# Binder residues at a mixed nonpolar and charged protein surface

The target was the HTH merR-type domain-containing protein from Pleurocapsales.

Target sequence: MASLLIMGEAFFTSTEASKITGCSRRQLQYWRRQGVVVPTVNPGGKGRNVYYSESDLLILAVMEYLLSIGLNFDTSLTALNILMTKNLFLSAKSWTKDQTRLMFFLSLDNEEVRLENFNVELAKQKLEEGYPVIPFCCDRIYDKLQSNLKYFHQGQSDISCRENN

Starting binder sequence: DDDDDDEEEDEATRQLREKVIDALLEKFAETGSLAEMRAEYKRILSGLSEKQARKIKRARHRPGMGGLRALRKILAR

Every structure and every change in binding described here was computed with a prediction model, and nothing was measured in the lab.

## The first helix of the binder

The first candidate introduced F28L/L34I into the starting design, and what came out was a large predicted decline in binding. In the parent sequence, F28 on helix 1 lay against the target's F118, P135, F136 and C137, while L34, at helix 2, rested on the target's Y65. The model no longer placed either new side chain with confidence. Leucine is smaller than phenylalanine and has no aromatic ring, so it may have filled the nonpolar site less well. The parent sequence stayed as it was.

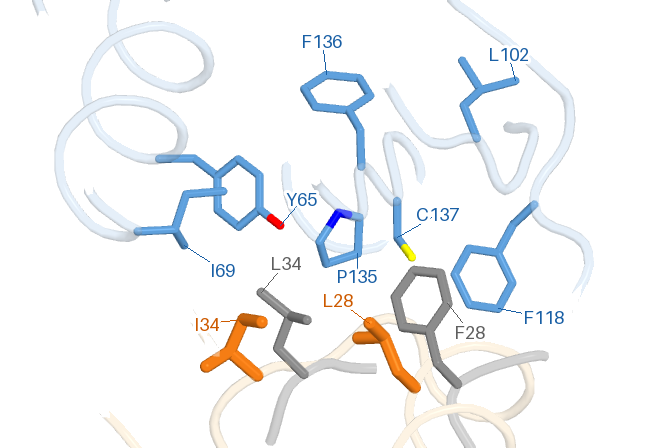
Close-up of F28L/L34I, with the old side chains in gray, the new ones in orange and target residues including F118, P135, F136 and Y65 in blue. Each close-up shows one of several predicted models, with close polar atoms joined by dashes; the description keeps to bonds found in a majority of the models.

The next candidate carried I21L/D22I, and its predicted grip on the target loosened. The binder's I21 had only grazed the target's L127, but D22 had formed a salt bridge with K124, despite lying near the like-charged E121. With the mutations, neither residue kept a dependable position. Isoleucine has no charge to offer K124, which probably contributed to the decline. The mutations were not kept.

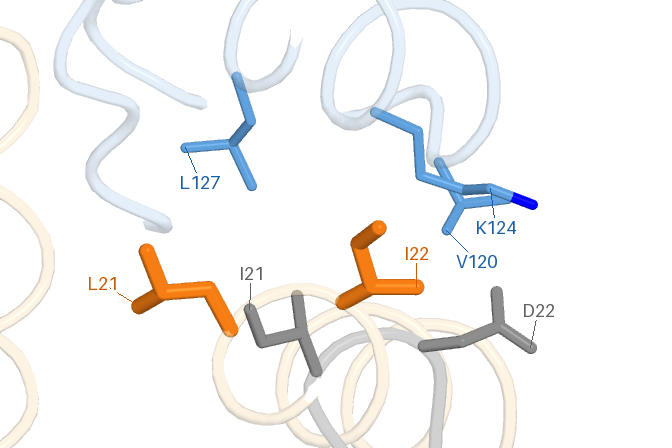
Close-up of I21L/D22I, with target residues V120, K124 and L127.

L25E/E26S came next, and its predicted effect on binding was strongly negative. L25 had sat among the target's F118, V120, A123 and K124, and its neighbor E26 had touched V120. Both contacts lost their confident placement. A likely reason is that glutamate put a charge into a largely nonpolar setting, and K124 nearby did not make up for it. The parent sequence was again unchanged.

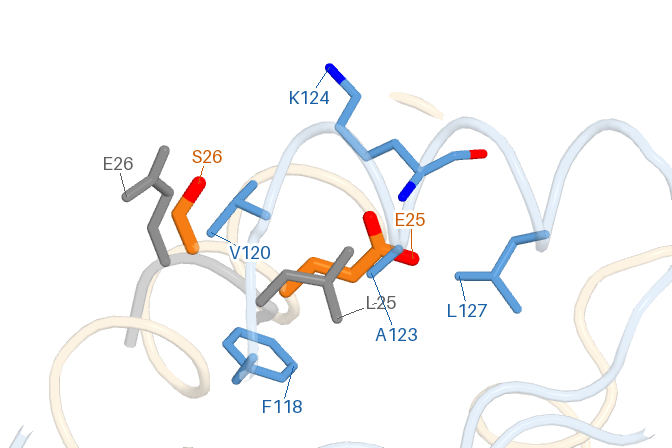
Close-up of L25E/E26S, laid onto the earlier design's pose, with target residues F118, V120, A123, K124 and L127.

The F28L/L34Y variant probably bound much less strongly than the parent sequence. It paired leucine at position 28 with a larger, aromatic residue at position 34. The model gave no trustworthy placement for either, so the contacts of F28 with F118, P135, F136 and C137 and that of L34 with Y65 could not be relied on. The loss of the aromatic ring at 28 may again have mattered, though the pairing leaves each mutation's share open. Neither was carried forward.

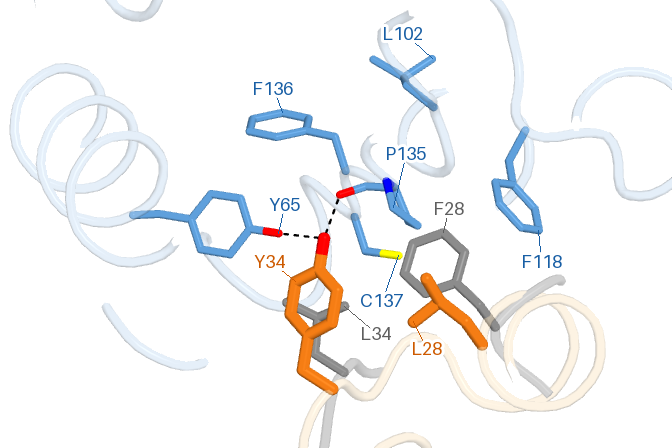
Close-up of F28L/L34Y, with target residues Y65, L102, F118, P135, F136 and C137.

With F28Y/G67Y introduced, the result was another large predicted decline in binding. Tyrosine kept an aromatic ring at position 28 but added a polar hydroxyl group, perhaps a poor match for the nonpolar surroundings of F118, P135 and F136. On helix 4, G67 had been only marginally in reach of L127, and tyrosine there was a far bulkier residue. Neither tyrosine was placed confidently, and the parent sequence remained the starting design.

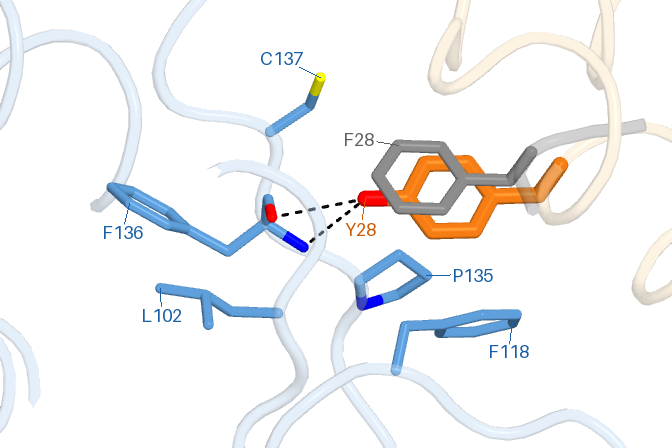
Close-up of F28Y, with target residues L102, F118, P135, F136 and C137.

## Helix 1 and helix 4

E26R/L68F followed, and the variant's predicted grip on the target tightened. R26 kept the contact with the target's V120 and gained a salt bridge with E121, although it also lay near the like-charged K124. On helix 4, F68 came just within reach of L127, where L68 had made no steady contact. Meanwhile the binder's A70 lost its contact with P132. The new charge pairing with E121 is a plausible source of the gain, but L68F may have shared in it. Both mutations entered the parent sequence.

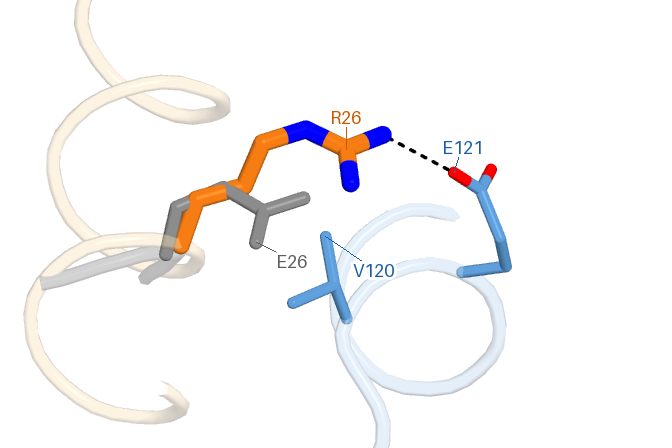
Close-up of E26R, with target residues V120 and E121.

The predicted effect of S33Y/G66K on binding was neutral. In the loop after helix 1, Y33 settled against the target's R140, which S33 had only brushed. K66 on helix 4 came marginally near G130, and A70 regained its contact with P132. These added contacts do not explain why the prediction failed to move. The parent sequence kept S33 and G66.

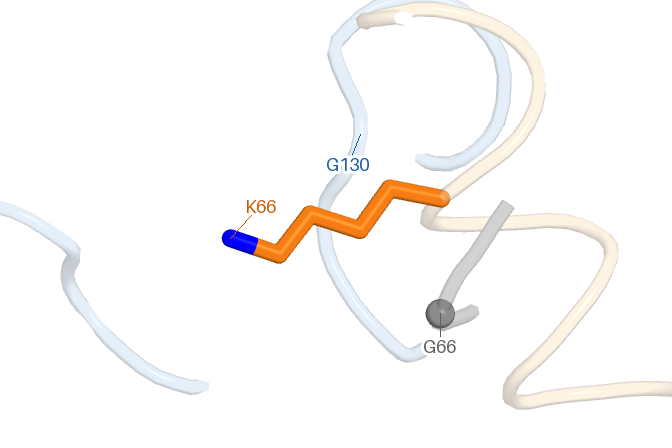
Close-up of G66K, with target residue G130.

The E18D/K73R variant probably bound about as strongly as the parent sequence. D18, like E18 before it, sat close to the target's like-charged E128, and R73 kept the same marginal contact with I69 and G70. F28 lost its contact with C137. Both mutations preserved the charge at their positions, which may be why so little changed. Neither was adopted.

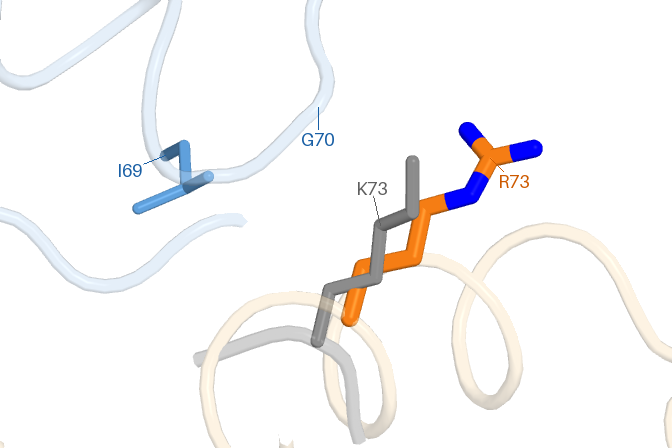
Close-up of K73R, with target residues I69 and G70.

Introducing G67S/K73A brought no predicted shift in binding. The side chain of S67 formed a hydrogen bond to the backbone of the target's L127 and rested on L127, G130 and Y131, which G67 had only skimmed. At the same time, A73 gave up the slight contact K73 had made with I69 and G70. The small gain and small loss may have offset each other. The parent sequence did not change.

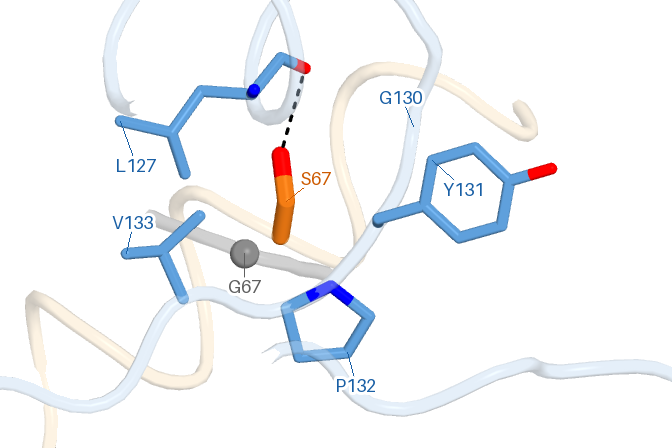
Close-up of G67S, with target residues L127, G130, Y131, P132 and V133.

## The end of helix 1 and the loop after it

I21T/A29Y/S33Y was tried next, and the variant's predicted grip on the target tightened. Y29 kept the contact with F118 and the backbone hydrogen bond to R101 that A29 had made, then added contacts with K97 and R101 and a hydrogen bond to D98. Y33 lay against R140, T21 still only grazed L127, and the binder's E30 gained a salt bridge with K97. T31 lost its backbone hydrogen bond to R101. The larger, partly polar side chain at 29 probably helped, though the three mutations were not separated. All three were carried forward.

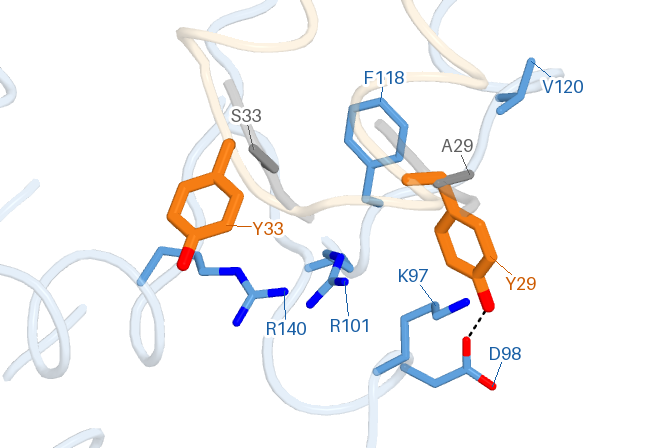
Close-up of A29Y/S33Y, with target residues K97, D98, R101, F118, V120 and R140.

For L25Y/R26F, the predicted effect on binding was strongly negative. L25 had been in contact with F118, V120, A123 and K124, and R26 with V120 and, through a salt bridge, E121. The model could not settle either replacement. Phenylalanine cannot pair with the charge on E121, and tyrosine may have been too large or too polar for leucine's place. The parent sequence kept L25 and R26.

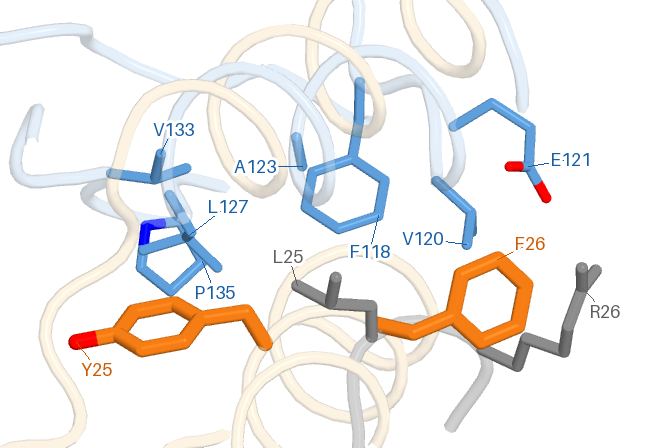
Close-up of L25Y/R26F, laid onto the earlier design's pose, with target residues including F118, V120, E121 and A123.

The E30W/T31Y variant probably bound much less strongly. E30 had formed a salt bridge with the target's K97 and a backbone hydrogen bond to R101, and T31 a backbone hydrogen bond to R140. None of these was confidently retained. Tryptophan carries no charge to pair with K97, and both new side chains are much larger, so bulk may also have disturbed this stretch. The mutations were left out.

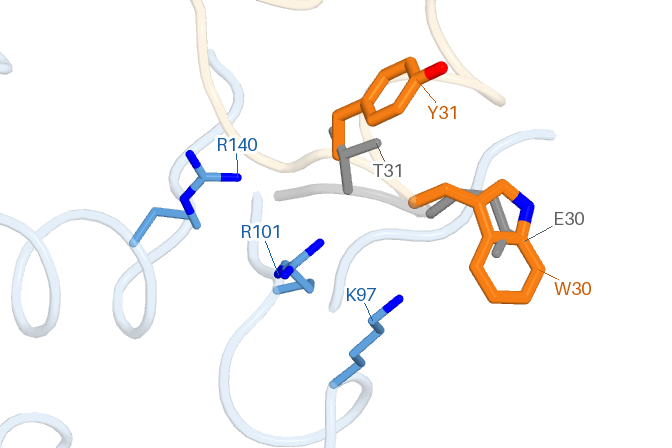
Close-up of E30W/T31Y, with target residues K97, R101 and R140.

When Y29S/Y33F was introduced, the outcome was a large predicted decline in binding. S29 still touched F118 and kept the backbone hydrogen bond to R101, but the contacts with K97 and D98 disappeared, as did E30's salt bridge with K97. F33 still rested on R140. Serine is too small to replace tyrosine's reach, which makes position 29 the likelier source of the loss, without proving it. Both tyrosines stayed in the parent sequence.

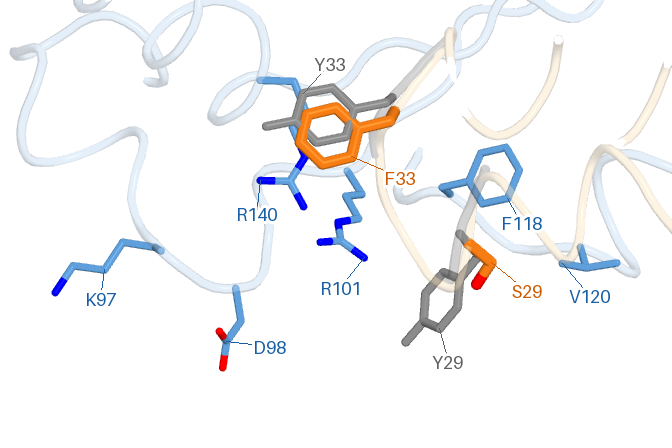
Close-up of Y29S/Y33F, with target residues K97, D98, R101, F118, V120 and R140.

## The approach to helix 4

With H61G/G66K, the predicted grip on the target tightened. Neither H61 nor G61 made steady contact, and K66 stayed as marginal to G130 as G66 had been. The change appeared beside them: the binder's P63 met E129 and formed a backbone-to-backbone hydrogen bond with G130, while G64 formed one with E128. Glycine's small size and flexibility may have let this segment settle closer, but that is only an inference. Both mutations joined the parent sequence.

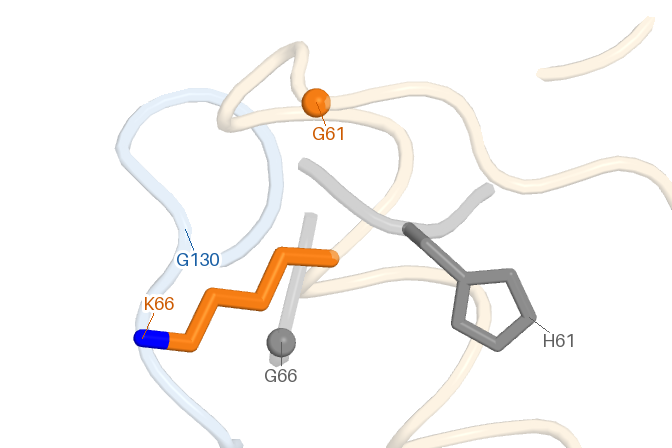
Close-up of H61G/G66K, with target residue G130.

## Helix 1 and the start of helix 2

L25K/T31I/L34Y had a strongly negative predicted effect on binding. L25 had contacted F118, V120, A123 and K124, T31 had made backbone hydrogen bonds to R101 and R140, and L34 had lain marginally near I69 and P135. All three replacements lacked a reliable pose. Lysine brought a positive charge into a mostly nonpolar site beside the like-charged K124, a probable handicap, though the other two mutations may have contributed. None was kept.

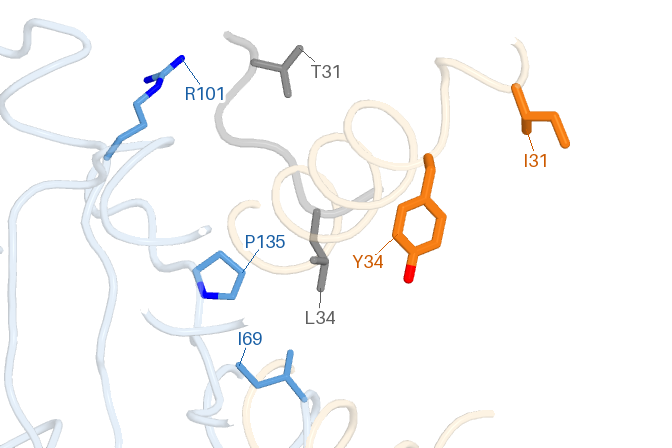
Close-up of T31I/L34Y, laid onto the earlier design's pose, with target residues I69, R101 and P135.

## The final complex

The best design overall was therefore the parent sequence carrying I21T, E26R, A29Y, S33Y, H61G, G66K and L68F. It was predicted to bind far better than the starting design.

Final binder sequence: DDDDDDEEEDEATRQLREKVTDALLRKFYETGYLAEMRAEYKRILSGLSEKQARKIKRARGRPGMKGFRALRKILAR

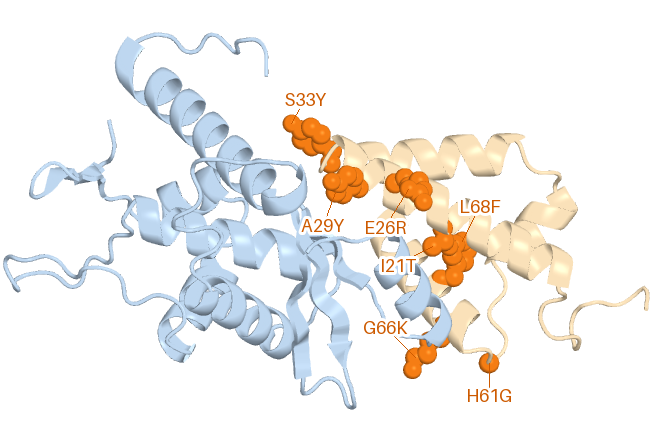
The whole final complex, with the target in pale blue, the binder in pale orange and the side chains that differ from the start as orange spheres.

## What this target wants from a binder

The predictions favor a nonpolar core on helix 1. Position 28 is best kept as phenylalanine, facing F118, P135, F136 and C137: leucine and tyrosine both accompanied large declines. Position 25 is best kept as leucine, since glutamate, tyrosine and lysine all did the same. Every one of these tests included another mutation, so the evidence is consistent rather than conclusive.

Around that core, the predictions favor matched charges: aspartate at 22 for K124, and arginine at 26 for E121. At 29, tyrosine is favored for its reach to K97, D98, R101 and F118. Tyrosine at 33 contacts R140, but its own value is less certain, because it brought no shift when paired only with G66K. Positions 30 and 31 are best left as glutamate and threonine, given the losses that came with bulky replacements, though their separate roles are unresolved.

Near helix 4, glycine at 61 together with lysine at 66 is favored as a pair. G66K brought no shift alongside S33Y, which hints that H61G matters more. Positions 18 and 73 tolerated the modest changes tried, as did 67 with serine.

What the predictions advise against is charge or extra bulk at 25, loss of the phenylalanine at 28, and removal of the charges that pair with K124 and E121.